The target was a DUF2846 domain-containing protein from Herbaspirillum robiniae.

Target sequence: MHDDEHEDEAKALTPAPEGFGYLYITRPYAQQRSVKAKLFVNDVFLAELGPKSFARIKIRQGVYRIKITAEKTEDVFISVGMKKETFLEYQIAEHFFSTEPSIKLVSKERAKESMQPLDMVVSRND

Starting nanobody, numbered sequentially along the chain: QVQLVESGGGLVQAGGSLRLSCAASGSISSLDLVGWYRQAPGKQRELVAAILEGGDTGYADSVKGRFTLSRDNAKNTVYLQMNSLKPEDTAVYYCNVNYEGRYWGQGTQVTVSS

The two are predicted to dock like this:
Amino acid sequence: MHDDEHEDEAKALTPAPEGFGYLYITRPYAQQRSVKAKLFVNDVFLAELGPKSFARIKIRQGVYRIKITAEKTEDVFISVGMKKETFLEYQIAEHFFSTEPSIKLVSKERAKESMQPLDMVVSRND
Amino acid sequence: QVQLVESGGGLVQAGGSLRLSCAASGSISSLDLVGWYRQAPGKQRELVAAILEGGDTGYADSVKGRFTLSRDNAKNTVYLQMNSLKPEDTAVYYCNVNYEGRYWGQGTQVTVSS
């Protein structure tokens, strides 16, 4: 399900409200078109990422474990709130007989550019 | 391009200690965002610990209080001090950097005997 109401504001990188930061997760690739990956923050399910989509999570400052699960699971630790915005890029890379997920921290500039053609997904527990 | 080389693995008795090193070279601007993962035979690779942007650290629940990250910026090296080791810590340990690219080391074996 897409969040058309907040998409333009999110793509403009409108700052988070006082006391919060934003975590952005993009999946800017068309690979594995039928696969929706589940996004968890500290084991709480918050969003599904289809191909060519992104999520924005409003979250308090802290250290978090980000987990994204499809056929395989990929996870990282991140810190939110030190910069007020944290940008992750998720990909399910295709190999000959397998897939390889990755989560990468990316720059604000790369993330803003990547988000332009993407659909924003609805997130739980805003 | 970034190259990562792990070292410091070995065989140790339960309750013992090891210090792993992850030496980075090439076009690396910071030792922030260096993570440690481990993979035991027949299991998925799992996140162990990471140095984060701003110098914060994260630890998996299974290793909190036993493992400690540190770094030496002059040597471009991150250390994982592993204390109170248990047989379930047996795995190949990998470091990686996940900024502007995805770079992994070759891994170093840690074997904890009971």

All structures and effects on binding described here were predicted computationally, not measured in a laboratory.

## Variant 1: Y99I

In the binder's CDR3, Y99 packed against target L105 and V106. The predicted effect of Y99I was, in a word, negative. Isoleucine made no stable contact, although binder N98 gained a hydrogen bond to the L105 backbone. The shorter, branched side chain probably could not reproduce the fit of the tyrosine ring.

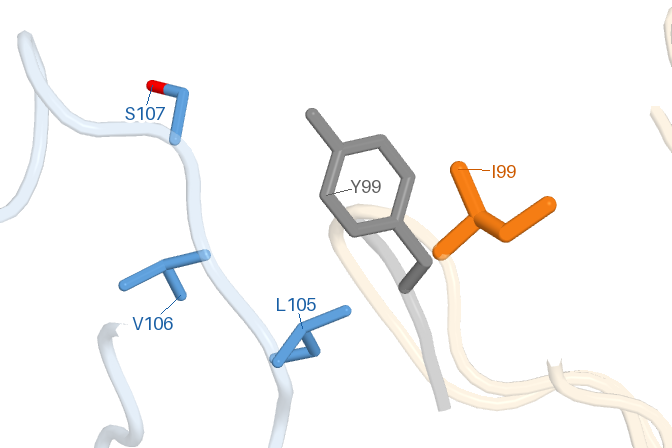
Y99I near target L105, V106 and S107, with the old side chain in gray, the new one in orange and target residues in blue. In every panel, a dashed line is a polar contact in that particular model; the discussion ignores those that don't recur across predictions.

## Variant 2: N98Y

CDR3 residue N98 hydrogen-bonded to the backbone of target I103, packed on K104 and paired its own backbone with that of L105. N98Y was predicted to be strongly unfavorable. No reliable complex emerged, suggesting that a ring could not replace the small amide lying against this target strand.

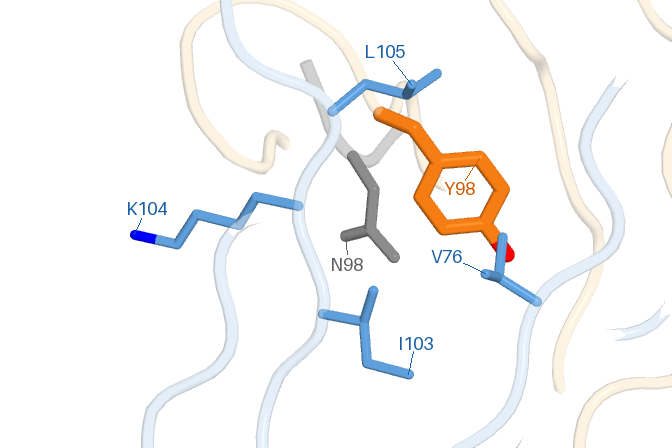
N98Y near target I103, K104 and L105.

## Variant 3: G54I/N98W

This variant changed N98 again, along with CDR2 residue G54, which only grazed target M82. In the model, the pair left the binder much worse at binding. Its placement was uncertain. Bulk at position 98 was a plausible cause, but the swaps were not separated.

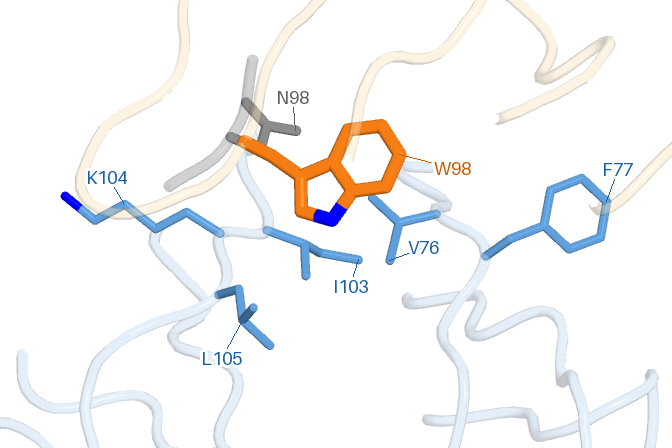
N98W near target I103, K104 and L105.

## Variant 4: D56G/Y99E

CDR2 residue D56 packed on target V63 and hydrogen-bonded to S79, while binder Y99 lay against L105 and V106. With D56G/Y99E in place, predicted engagement was far weaker than for the running best. The model found no dependable arrangement. Removing one side chain and placing a charge beside hydrophobic residues could each have contributed.

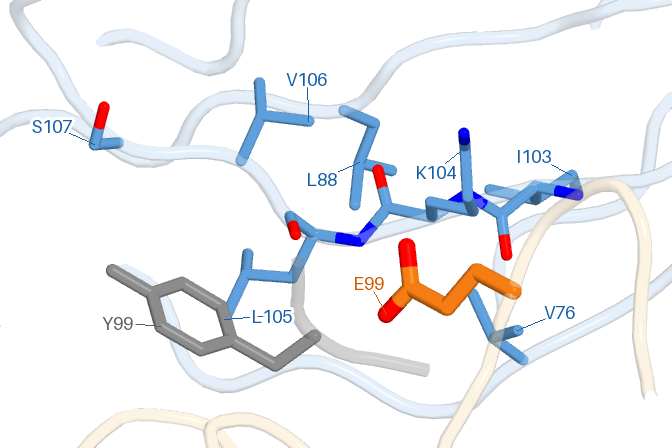
Y99E near target L105 and V106, with the variant laid onto the earlier design's pose.

## Variant 5: Y59S

Y59, in CDR2, made only marginal contact with target F77. The predicted effect of Y59S was essentially neutral, and it was not retained. Serine brushed F77 in the same way, implying that the ring contributed little.

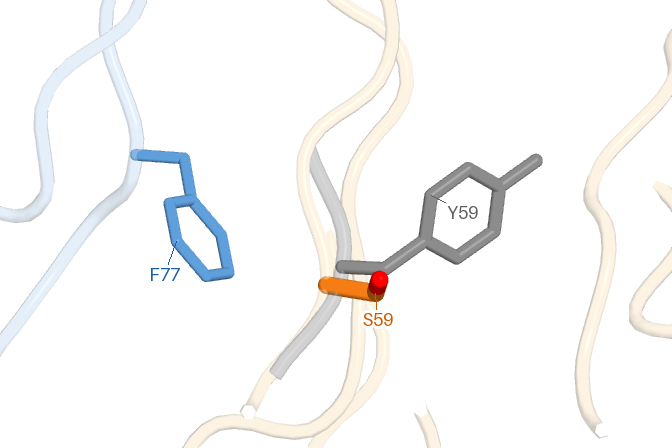
Y59S near target F77.

## Variant 6: G58P

CDR2 residue G58 lightly touched target V63 and F77. G58P was computed to be favorable and became the running best. Proline packed against both residues, and binder R102 gained contact with target K104, although binder D56 lost its hydrogen bond to S79. The ring probably supplied nonpolar surface while restraining a flexible backbone.

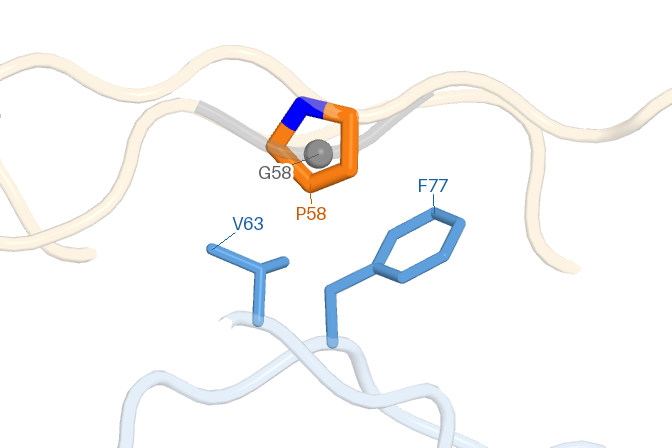
G58P near target V63 and F77.

## Variant 7: D56I

On the G58P background, binder D56 still packed on target V63. In the model, D56I left binding about the same, and it was set aside. Isoleucine kept the V63 contact, while framework Q44 lost its packing on target K72. The acidic group appeared dispensable here.

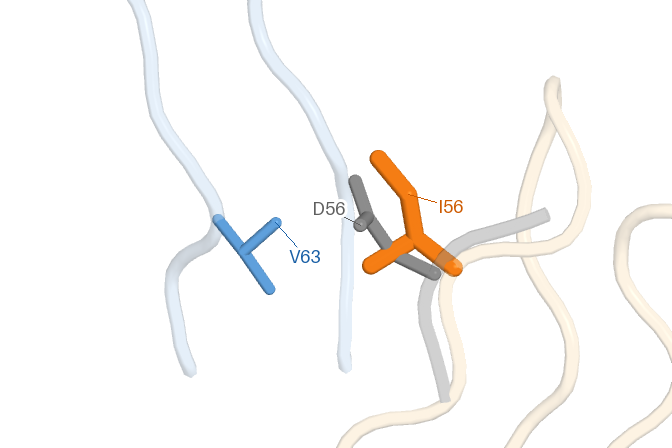
D56I near target V63.

## Variant 8: L52G/G101D

CDR2 residue L52 packed on target V63, F77 and I78, whereas CDR3 residue G101 only skimmed K104. With both swaps in place, modelled engagement fell far below that of the running best. The binder could not be placed reliably. Loss of the leucine's hydrophobic packing was a likely cause, though this variant could not isolate it.

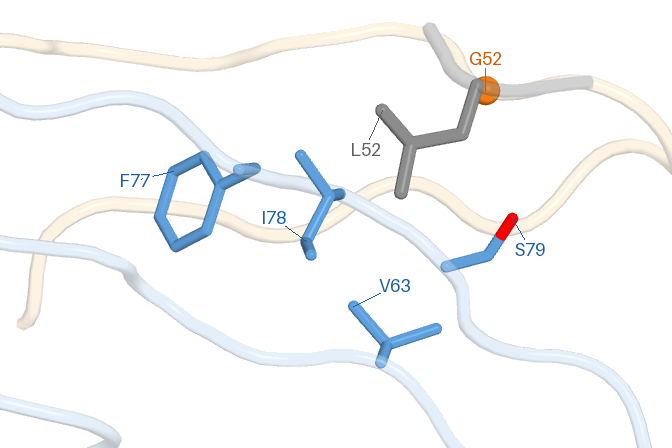
L52G near target V63, F77 and I78, with the variant laid onto the earlier design's pose.

## Variant 9: Y99D

Aspartate replaced the binder tyrosine that rested on target L105 and V106. The predicted effect was sharply negative. No credible complex was obtained, probably because a short, charged side chain could not cover this nonpolar surface.

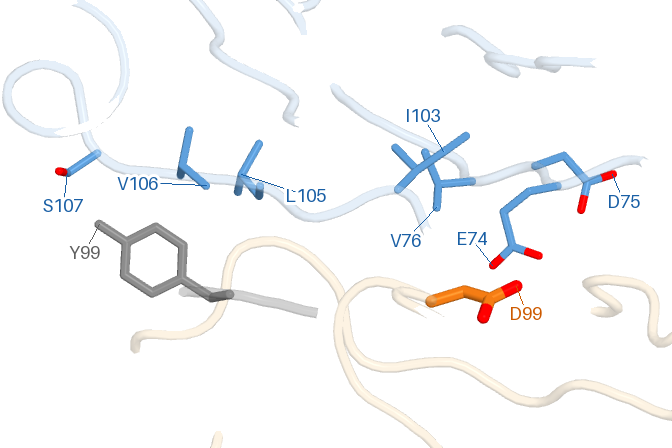
Y99D near target L105 and V106, with the variant laid onto the earlier design's pose.

## Variant 10: P58V/Y59H

Binder P58 packed on target V63 and F77, and its neighbor Y59 grazed F77. P58V/Y59H was predicted to be highly unfavorable. The binding mode became uncertain. Because position 59 had tolerated serine, suspicion fell on the loss of proline's backbone constraint, but neither swap was tested alone.

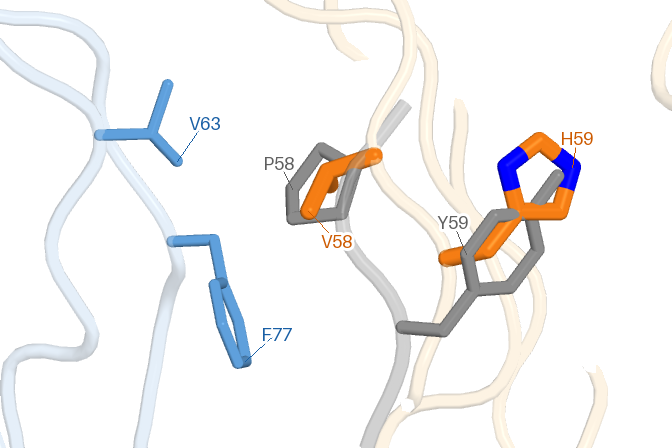
P58V/Y59H near target V63 and F77.

## Variant 11: L52G

This swap alone removed the binder side chain spanning target V63, F77 and I78. In the model, it left the binder far poorer at binding. Again there was no trustworthy complex. L52G was thus sufficient for a loss like that of variant 8, consistent with leucine anchoring CDR2 on the hydrophobic patch.

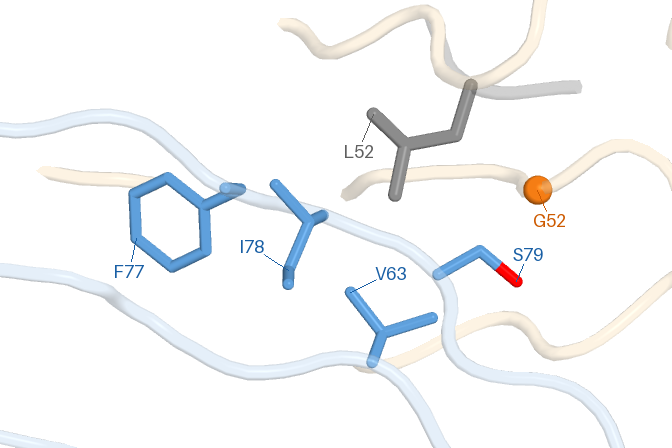
L52G near target V63, F77 and I78.

## Variant 12: Y59R

Arginine replaced binder Y59 at the fringe of target F77. The target was predicted to be engaged about as well as by the running best, which was kept. R59 remained peripheral, and binder R102 lost its packing on K104. Tolerance of both serine and arginine suggested little side-chain preference here.

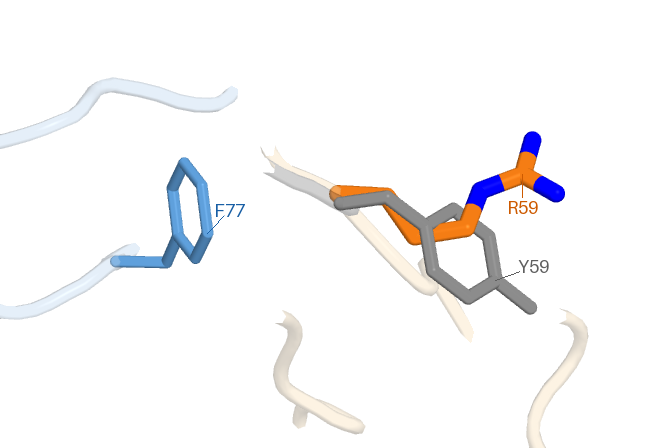
Y59R near target F77.

## Variant 13: L33Y/D56I

CDR1 residue L33 packed on target L105, and CDR2 residue D56 on V63. The predicted effect of L33Y/D56I was positive, and both swaps joined G58P in the running best.

The new side chains kept the same partners. Binder N98 exchanged its backbone pairing with L105 for another hydrogen bond to that residue's backbone, and binder E100 lost its hydrogen bonds to target S107. Since D56I alone had been neutral, L33Y was the likelier contributor, alone or in combination. The broader ring may have covered L105 better, but the contacts did not clearly explain the gain.

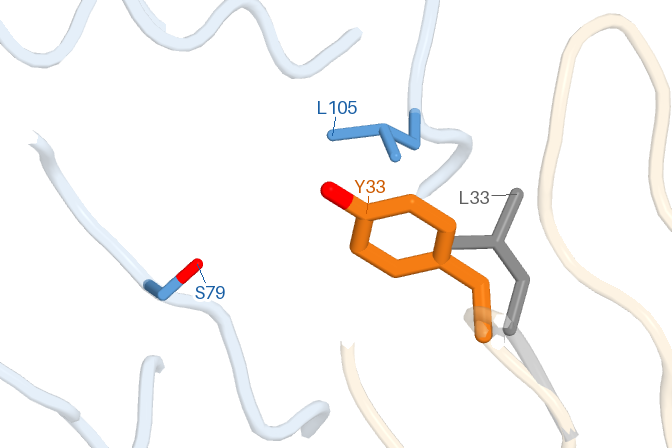
L33Y near target S79 and L105.

## Variant 14: L52P

Binder L52 still bridged target V63, F77 and I78. L52P was computed to be strongly unfavorable. Proline reached only V63, and binder I56 lost its contact there. New packing of binder Y33 on I78 and a salt bridge from binder E53 to target K84 did not compensate. Like glycine, proline probably lacked the reach to cover the patch.

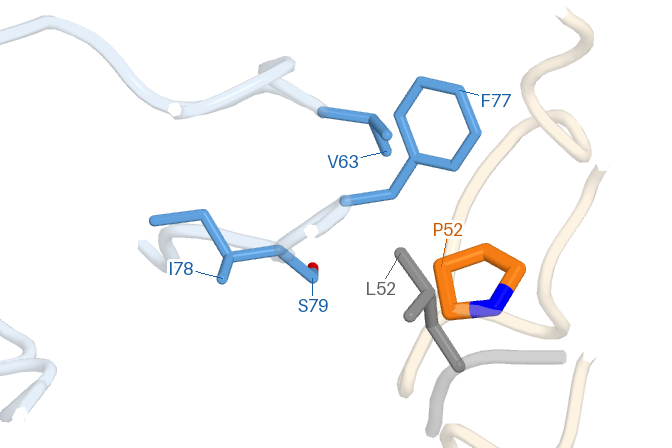
L52P near target V63, F77 and I78.

## Variant 15: A50R

The methyl group of CDR2 residue A50 packed on target F77. In the model, A50R left binding much weaker. Arginine only brushed V76 and F77, while binder N98 and R102 lost hydrogen bonds to the backbones of L105 and I103, respectively. A long, charged side chain probably did not fit here and disturbed the seating of CDR3.

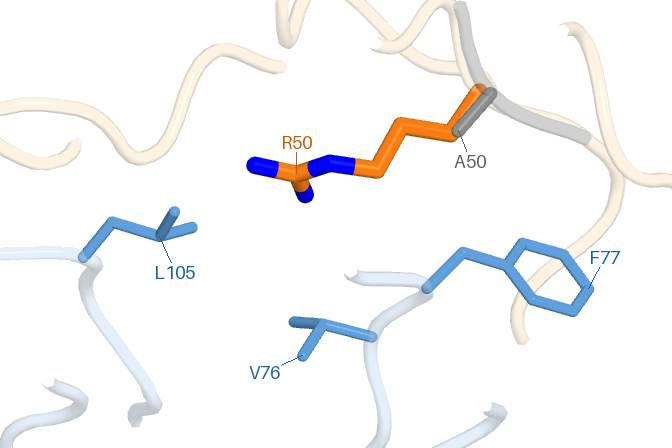
A50R near target V76, F77 and L105.

## Variant 16: A50W/N98D

Binder A50 rested on target F77, while binder N98 packed on K104 and hydrogen-bonded to the backbones of I103 and L105. With A50W/N98D in place, predicted engagement was far below that of the running best. No convincing placement was found. Tryptophan may have crowded F77, and aspartate lacks the amide that donates hydrogen bonds, but their effects were not separable.

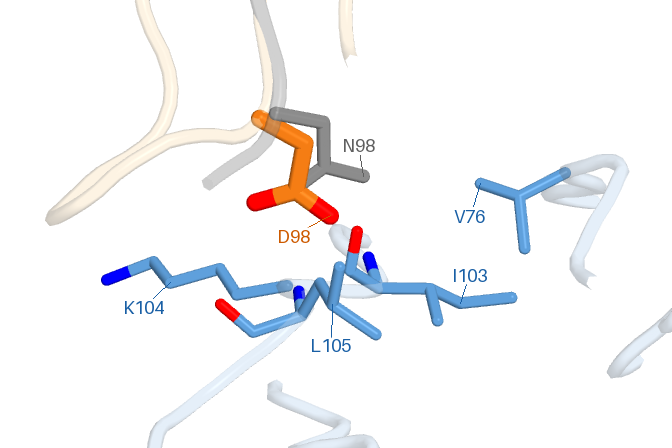
N98D near target I103, K104 and L105, with the variant laid onto the earlier design's pose.

## Variant 17: Y99W

In the running best, binder Y99 packed on target L105. The predicted effect of Y99W was decidedly negative. Tryptophan kept that contact, but neighboring N98 lost its K104 packing and its hydrogen bond to L105. Framework R45 also switched its salt bridge from target E74 to target E100. The larger ring probably displaced CDR3, so aromatic character alone was not enough.

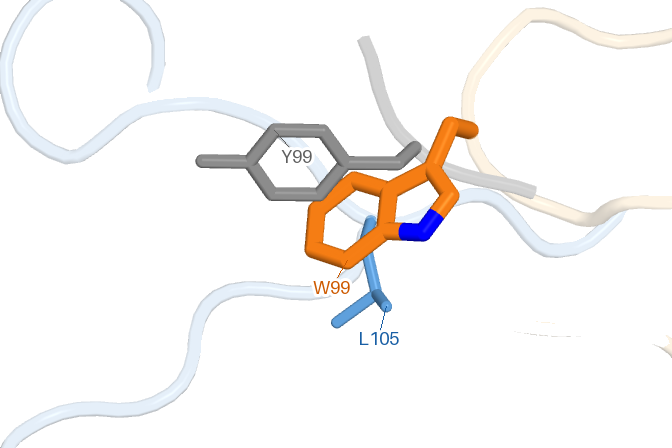
Y99W near target L105.

## Final design and target preferences

The best design carried L33Y/D56I/G58P. It was predicted to bind better than the starting nanobody, with a confidently modelled interface.

Final sequence: QVQLVESGGGLVQAGGSLRLSCAASGSISSLDYVGWYRQAPGKQRELVAAILEGGITPYADSVKGRFTLSRDNAKNTVYLQMNSLKPEDTAVYYCNVNYEGRYWGQGTQVTVSS

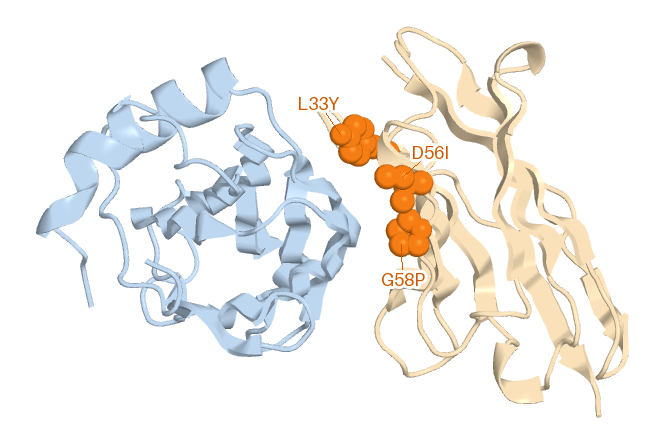
The final complex, with the target in pale blue, the binder in pale orange and side chains that differ from the start as orange spheres.

The predictions favored close nonpolar packing on target V63, F77 and I78, through a small alanine at binder position 50, leucine at 52 and proline at 58. Position 56 accepted aspartate or isoleucine, and position 59 tolerated very different side chains.

Along target I103 to L105, they favored a small, neutral hydrogen-bonding asparagine at binder position 98, tyrosine specifically at 99, and probably tyrosine at 33. Binder R45 and R102 formed salt bridges with target E74, while framework Y37, Q44 and L47 contacted the stretch from K72 to F77. These residues were never varied, so their importance remained untested.

The predictions argued against shortening the side chain at binder position 52, adding bulk at 50 or 98, and replacing Y99 with a branched, acidic or larger residue.